# Shaping a nanobody against a NifU domain protein

The target is a NifU C-terminal domain-containing protein from an unclassified member of the Flavobacteriales, belonging to a family associated with iron–sulfur cluster assembly. The site is a largely nonpolar helical surface bordered by loops that carry charged and polar side chains.

Target sequence: MNDSQLLNRINQGLDEVRPYLAKDGGDVTLIKITSDYVVHVRFEGACKTCDVNQMTLKLGIQESVQKFAPEIKSVETIN

The binder is a nanobody (VHH) of 113 residues, with this starting sequence: DVQLQASGGGSVQAGGSLRLSCVASQNITNFALLGWYRQVPGSQRERVALIFFGVIDYAGSVEGRFTISRDNAKNSIYLQMNNLKPEDSAVYYCRAKGSDSYWGQGTQVTVSS

Folding the sequences together gives this model.
């Protein structure tokens, strides 16, 4: 698989989430993709009006990324 | 510019069931978050059940009794409420959130003991 194509599909999934975060001044940054297909992201800013808990937020991002890049095993957050 | 129409509320005895419906004027796949909240007078609106990109999140007080679902073809979200208790009495509001947040007008649920 072409690494740039995988990166593009991962970013498509992250871009689906970004409008939800941006209203509150938040964002999500792709930090790395491991060789075993784990995507690591960092949340930027604070989701002060975010109604979902941290686990639900992470899992929702994971579902969105996997919609475009089904080979991704999980999305994990980094402080 | 997004309209949400909530319906299905009413009066039931404790232990009863109700099903709430909310119809959106736009495609509900446009929204990151869909859900139901409730409010009693004098209190803040509280989370009941949410769908966030397909991940479902319930308040602990309703888990096992309430089920949220969606029908994308009908632009609708639903809340099946079983084993209702008097403390479930409230105005129930549906919500759709992407960058902006939209709320339905509310539907009253009253559970008598």

Numbering is sequential along each chain and follows no antibody scheme. All structures and binding effects here come from computation, not measurement.

At the start, the binder's second complementarity-determining region (CDR2) lies across target Val17, Tyr20, Val52, Thr56, Leu57, Leu59 and Gly60. CDR1 also touches target Tyr20, and CDR3 forms salt bridges with target Asp51 and Lys23. Each design is built from, and compared with, the best one so far, called the template. Mutations always refer to the binder.

## CDR2 and the helical surface

Phe52Arg replaces a ring that rests against target Tyr20, Val52, Thr56, Leu57 and Gly60. Once this mutation is made, the predicted interaction is severely undermined, and the starting design remains the template. No reliable binding arrangement emerges. A likely reason is that burying arginine among mostly nonpolar groups strips water from its charge with little compensation.

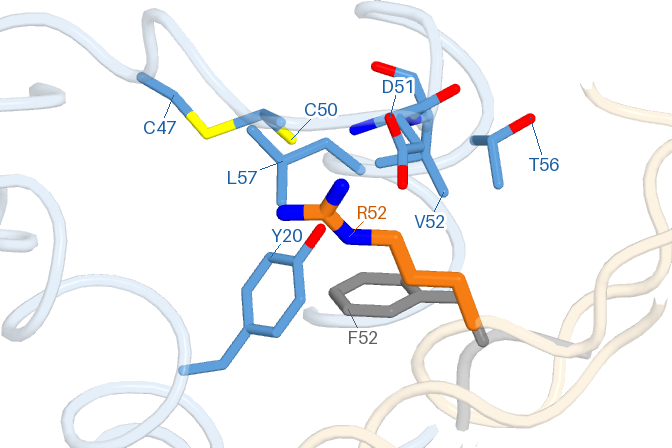
Phe52Arg laid onto the template's pose near target Tyr20, Val52 and Leu57, with the old side chain gray, the new one orange and target residues blue. Here and below, any dashes link polar atoms that lie close in one sampled model; the text counts only contacts that most of the models share.

Phe53Leu changes the neighboring ring, which touches target Val17 and Gly60. Taken alone, this variant is predicted to bind more tightly than the template, and Leu53 is carried forward. Leucine touches the same residues, so the contacts do not explain the gain. A smaller nonpolar side chain may simply settle more easily against the helices.

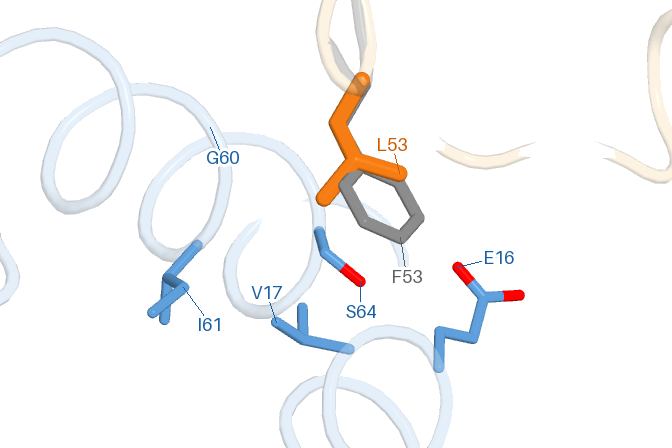
Phe53Leu beside target Val17, Gly60 and Ile61.

Phe52Leu makes the same exchange at binder position 52, whose ring now reaches target Val17 as well as its earlier partners. The model reports impaired binding, so Phe52 stays. Leucine keeps target Tyr20, Val52 and Leu57 but loses Val17, Thr56 and Gly60. It probably underfills the space, and new contacts from binder Leu50 to target Val52 and binder Asp57 to target Thr56 do not make up the difference.

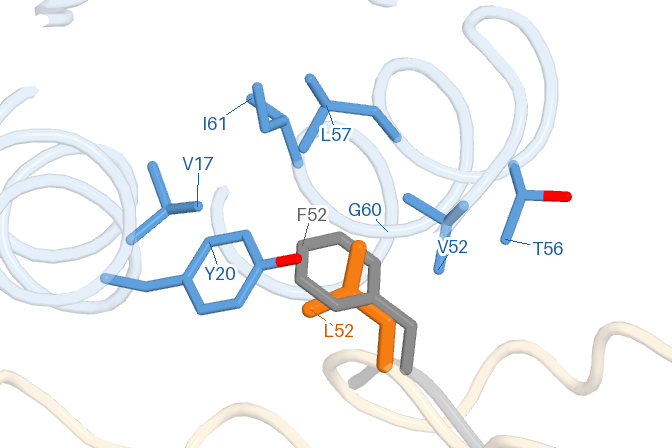
Phe52Leu among target Val17, Tyr20, Val52, Thr56 and Leu57.

## The CDR3 rim and the flanks of CDR2

Ser99Glu alters a CDR3 residue lying against target Pro19. Carrying it, the binder is expected to bind much like the template, which keeps its serine. Glutamate retains the proline contact and reaches target Lys23, though without a salt bridge. Opposite charges near an interface's edge often gain little from each other, because water competes for both.

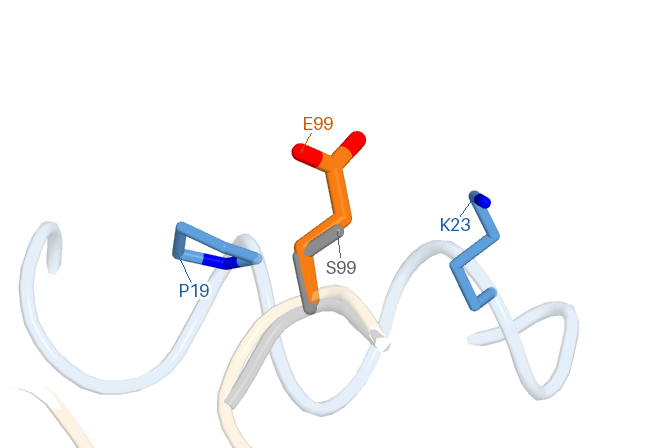
Ser99Glu with target Pro19 and Lys23.

Back in CDR2, Val55Ser replaces a side chain that meets target Thr56, Leu59 and Gly60. For this variant, predicted binding deteriorates sharply, and Val55 is retained. Serine touches only target Leu59, although binder Asp57 picks up target Thr56. Valine's methyl groups probably cover this stretch of helix in a way that a small, polar side chain cannot.

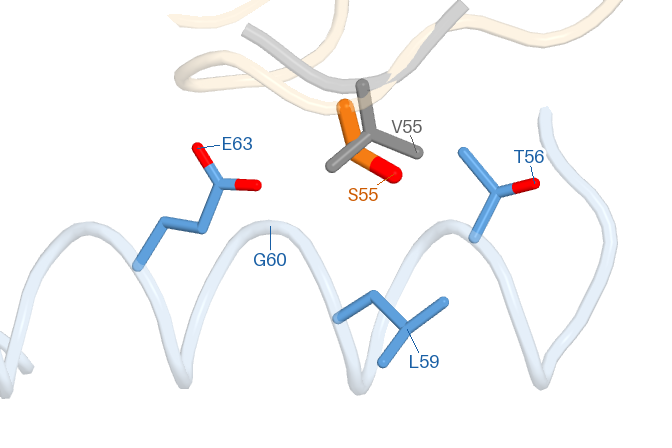
Val55Ser against target Thr56, Leu59 and Gly60.

Leu50Phe enlarges a residue that sits against target Asp51. With this mutation in place, the modelled interaction is weakened, and the template stands. The ring contacts target Val52 and Thr56 instead of Asp51. Its bulk may fit poorly beside this target loop, even though it finds new neighbors.

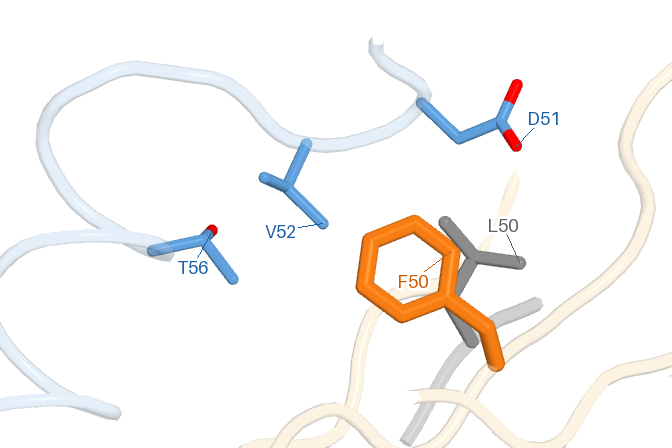
Leu50Phe near target Asp51, Val52 and Thr56.

Ser99Asp returns to the serine beside target Pro19. On its own, this variant is predicted to bind less tightly than the template and is set aside. Aspartate still touches the proline, so the contacts offer no clear cause. Since glutamate is tolerated, charge alone is an unlikely explanation; holding that charge closer to the backbone might disturb the loop.

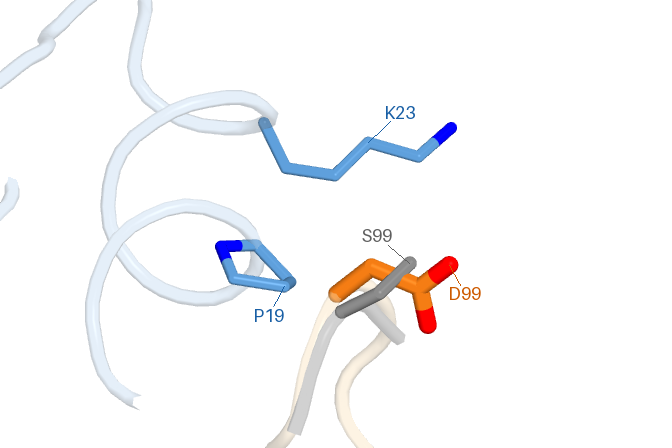
Ser99Asp with target Pro19 and Lys23.

Asp100Trp replaces the CDR3 residue that forms a salt bridge with target Lys23. The model returns essentially unaltered binding, and Asp100 stays. Tryptophan lies against the same lysine, so packing may substitute for the lost charge pair. Alternatively, that salt bridge may contribute little to begin with.

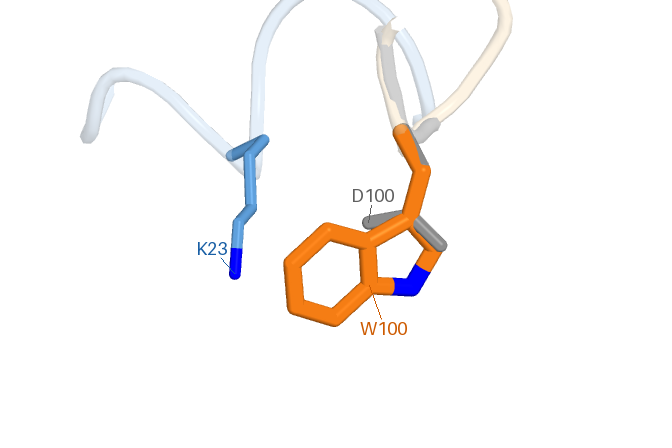
Asp100Trp next to target Lys23.

## Around target Tyr20 and Asp51

Phe52Trp/Arg95His changes both the ring lying between target Tyr20 and Leu57 and the arginine paired with target Asp51. Carrying both mutations, the binder is predicted to bind far worse than the template, and neither is kept. The model cannot place it with confidence. Tryptophan may be too large, and the shorter, mostly neutral histidine is a poor salt-bridge partner, but their effects cannot be separated here.

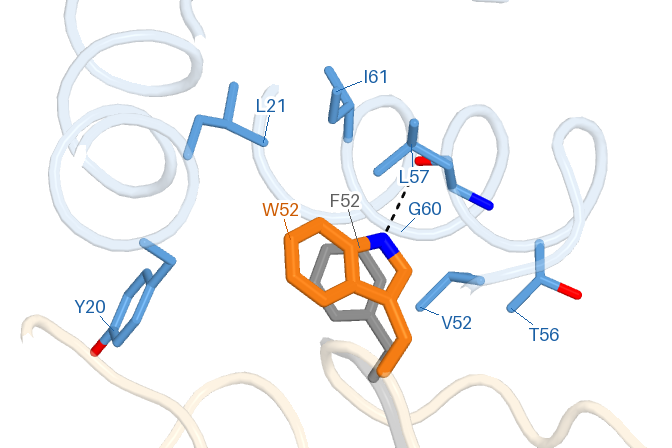
The Phe52Trp mutation among target Tyr20, Val52, Thr56 and Leu57.

In CDR1, Leu33Met alters a residue touching target Tyr20. For this variant, computed binding persists about unchanged, and the template keeps Leu33. Methionine meets the same tyrosine, suggesting that a flexible nonpolar side chain of similar size can do the same job.

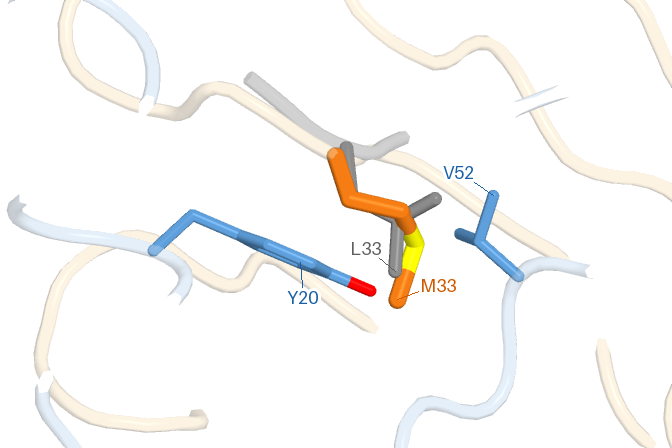
Leu33Met beside target Tyr20 and Val52.

Leu50Lys/Leu53Phe puts a positive charge on the residue next to target Asp51 and restores the original ring opposite target Val17 and Gly60. Once the pair is introduced, the predicted interaction is greatly undermined, so both leucines stay. No dependable complex is found. This design differs from the starting one only by Lys50, which points to lysine as the main problem. A nearby aspartate may not repay the cost of burying its charge.

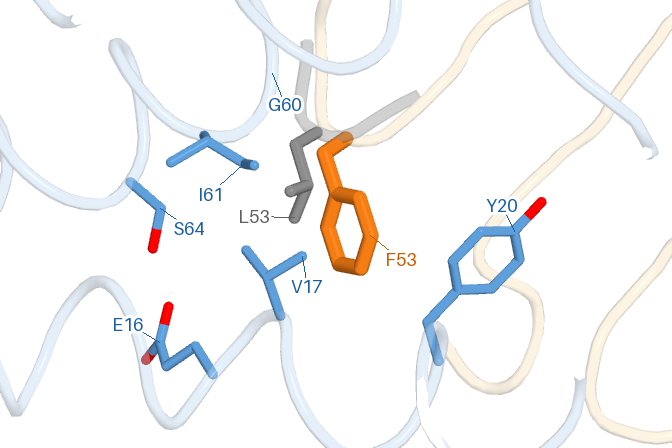
The Leu53Phe mutation near target Val17, Gly60 and Ile61.

Phe52Ile again replaces the ring spanning target Val17, Tyr20, Val52, Thr56, Leu57 and Gly60. Taken alone, it is expected to bind far less tightly than the template and is dropped. Its placement is too uncertain to assign contacts. Isoleucine lacks the ring's reach, and branching next to the backbone may make it a more awkward fit than leucine.

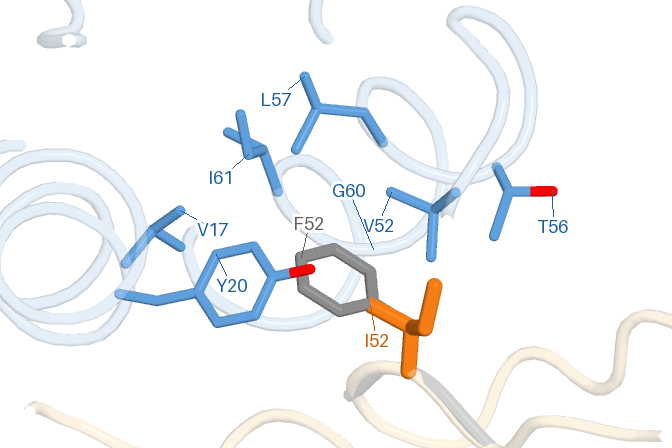
Phe52Ile laid onto the template's pose among target Val17, Tyr20, Val52 and Leu57.

Leu33Val/Arg95Lys shortens both the leucine touching target Tyr20 and the arginine bridging to target Asp51. The model indicates heavily impaired binding, leaving the template as it is. Although both changes look conservative, no trustworthy arrangement results. Valine may fall short of the tyrosine, or lysine may miss arginine's hydrogen-bond geometry; neither mutation is tested alone.

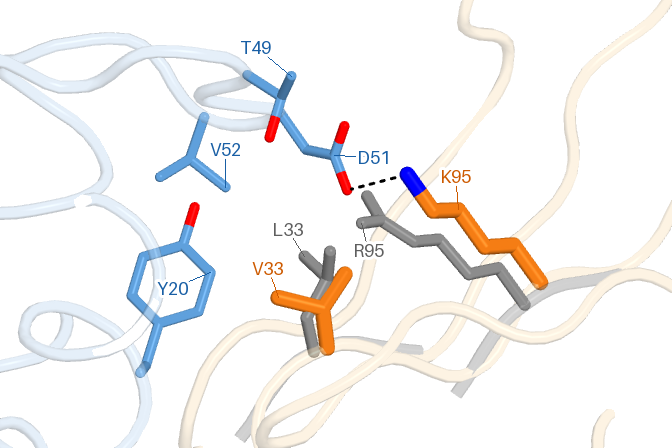
Leu33Val/Arg95Lys with target Tyr20, Asp51 and Val52.

## The edges at target Pro19 and Thr56

Gly98Leu/Ser99Glu changes a glycine that only grazes target Pro19 and Tyr20, together with the serine resting on that proline. With both, the binder is predicted to bind better, and this design becomes the template. Both new side chains contact target Pro19, while binder Tyr37 loses its packing against target Asp51. Because Ser99Glu alone makes little difference, the gain probably depends on Leu98 covering the proline's nonpolar ring, possibly with help from the glutamate.

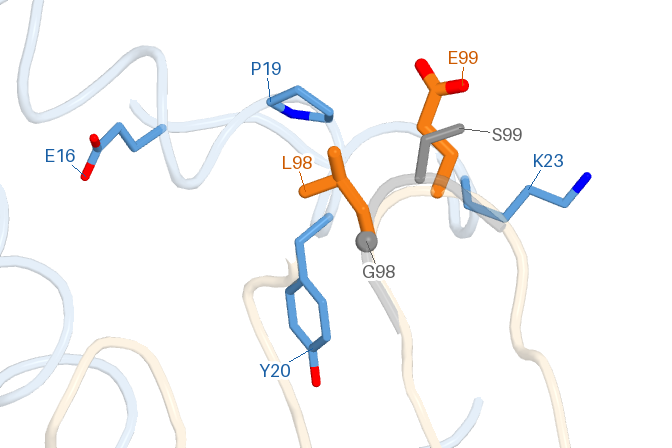
Gly98Leu/Ser99Glu near target Pro19, Tyr20 and Lys23.

Val55Trp/Glu99Gly enlarges the valine now touching target Leu59 and Gly60 and removes a side chain that meets target Pro19. For this variant, modelled binding deteriorates steeply, and neither mutation is adopted. The binder has no well-defined position on the target. Tryptophan could crowd the helix and glycine could loosen CDR3, so either or both may be responsible.

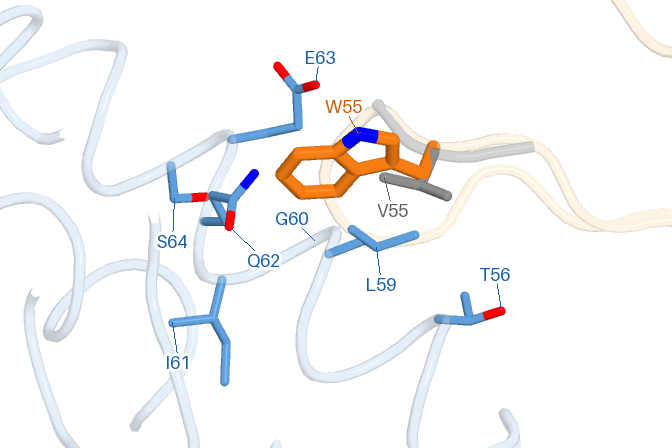
Val55Trp laid onto the template's pose beside target Thr56, Leu59, Gly60 and Glu63.

Asp57Glu lengthens a CDR2 side chain that scarcely reaches target Asn53 and Thr56. Once it is made, the predicted interaction is strengthened, and Glu57 joins the template. Glutamate lies against target Val52, Asn53 and Thr56, forming hydrogen bonds to the backbone of Asn53 and to the side chains of Asn53 and Thr56. The charge is unchanged, so the likely benefit is reach: an extra methylene brings the carboxylate within bonding distance.

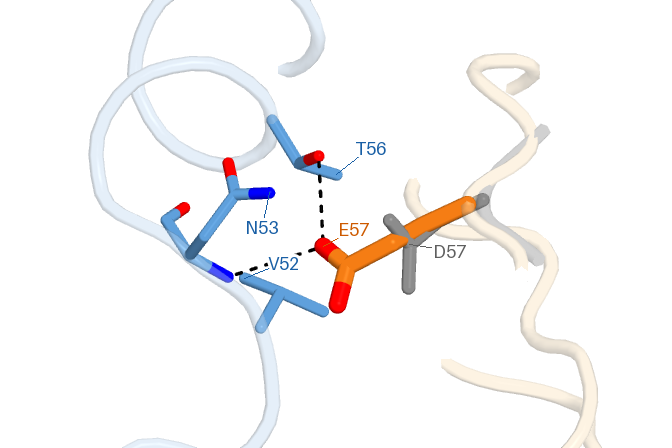
Asp57Glu with target Val52, Asn53 and Thr56.

Leu50Gln/Leu98Gly replaces a leucine that now only brushes target Asp51 and Val52, and removes the leucine on target Pro19. Taken together, these mutations are predicted to make binding much weaker, and both are discarded. No convincing complex is obtained. Losing Leu98 plausibly gives up its packing, and glutamine may be too polar for binder position 50, but the share of each is unknown.

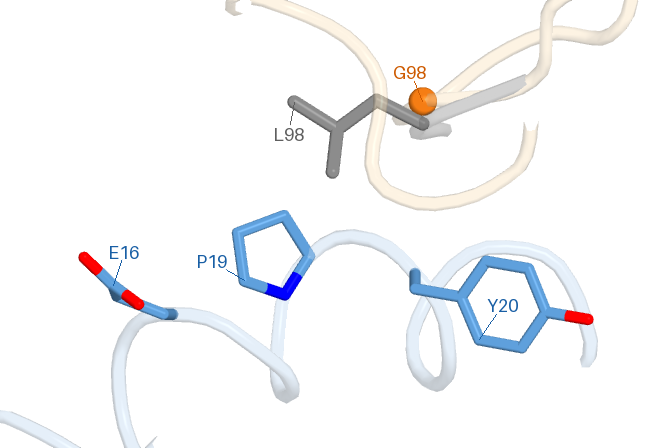
Leu98Gly laid onto the template's pose near target Glu16, Pro19 and Tyr20.

## The interface as a whole

The best design overall carries Phe53Leu/Asp57Glu/Gly98Leu/Ser99Glu. It is predicted to bind far better than the starting nanobody, and its interface is modelled with confidence.

Final sequence: DVQLQASGGGSVQAGGSLRLSCVASQNITNFALLGWYRQVPGSQRERVALIFLGVIEYAGSVEGRFTISRDNAKNSIYLQMNNLKPEDSAVYYCRAKLEDSYWGQGTQVTVSS

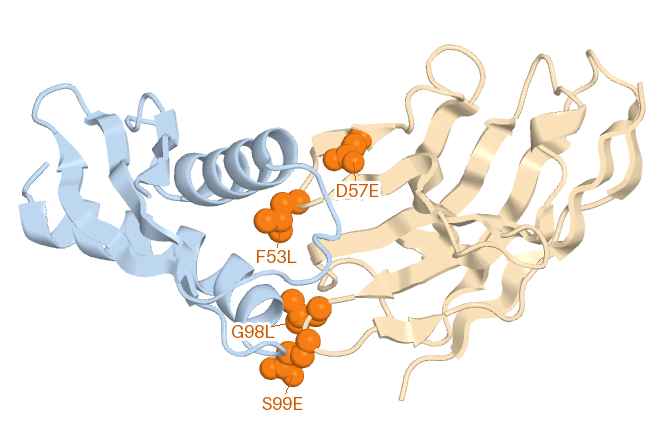
The whole final complex, with the target pale blue, the binder pale orange and side chains that differ from the start as orange spheres.

The predictions favor a closely fitted nonpolar center in CDR2. Binder position 52 prefers phenylalanine, which spans the surface from target Tyr20 to Gly60. Beside it, leucine is favored at position 53 against target Val17, and valine at position 55 against target Thr56 and Leu59. Binder position 50 also does best with leucine, despite its light contacts.

Around that center, the predictions favor side chains long enough to reach a suitable partner: binder Glu57 for hydrogen bonds to target Asn53 and Thr56, and probably binder Leu98 for packing against target Pro19. Binder Arg95 is worth keeping for its salt bridge to target Asp51, although it is only ever changed alongside another residue. There is more freedom at binder positions 33 (leucine or methionine), 99 (serine or glutamate) and 100 (aspartate or tryptophan).

On the same computed evidence, the binder should avoid positive charge at positions 50 and 52, smaller aliphatic replacements for Phe52, phenylalanine at position 50, serine at position 55 and aspartate at position 99.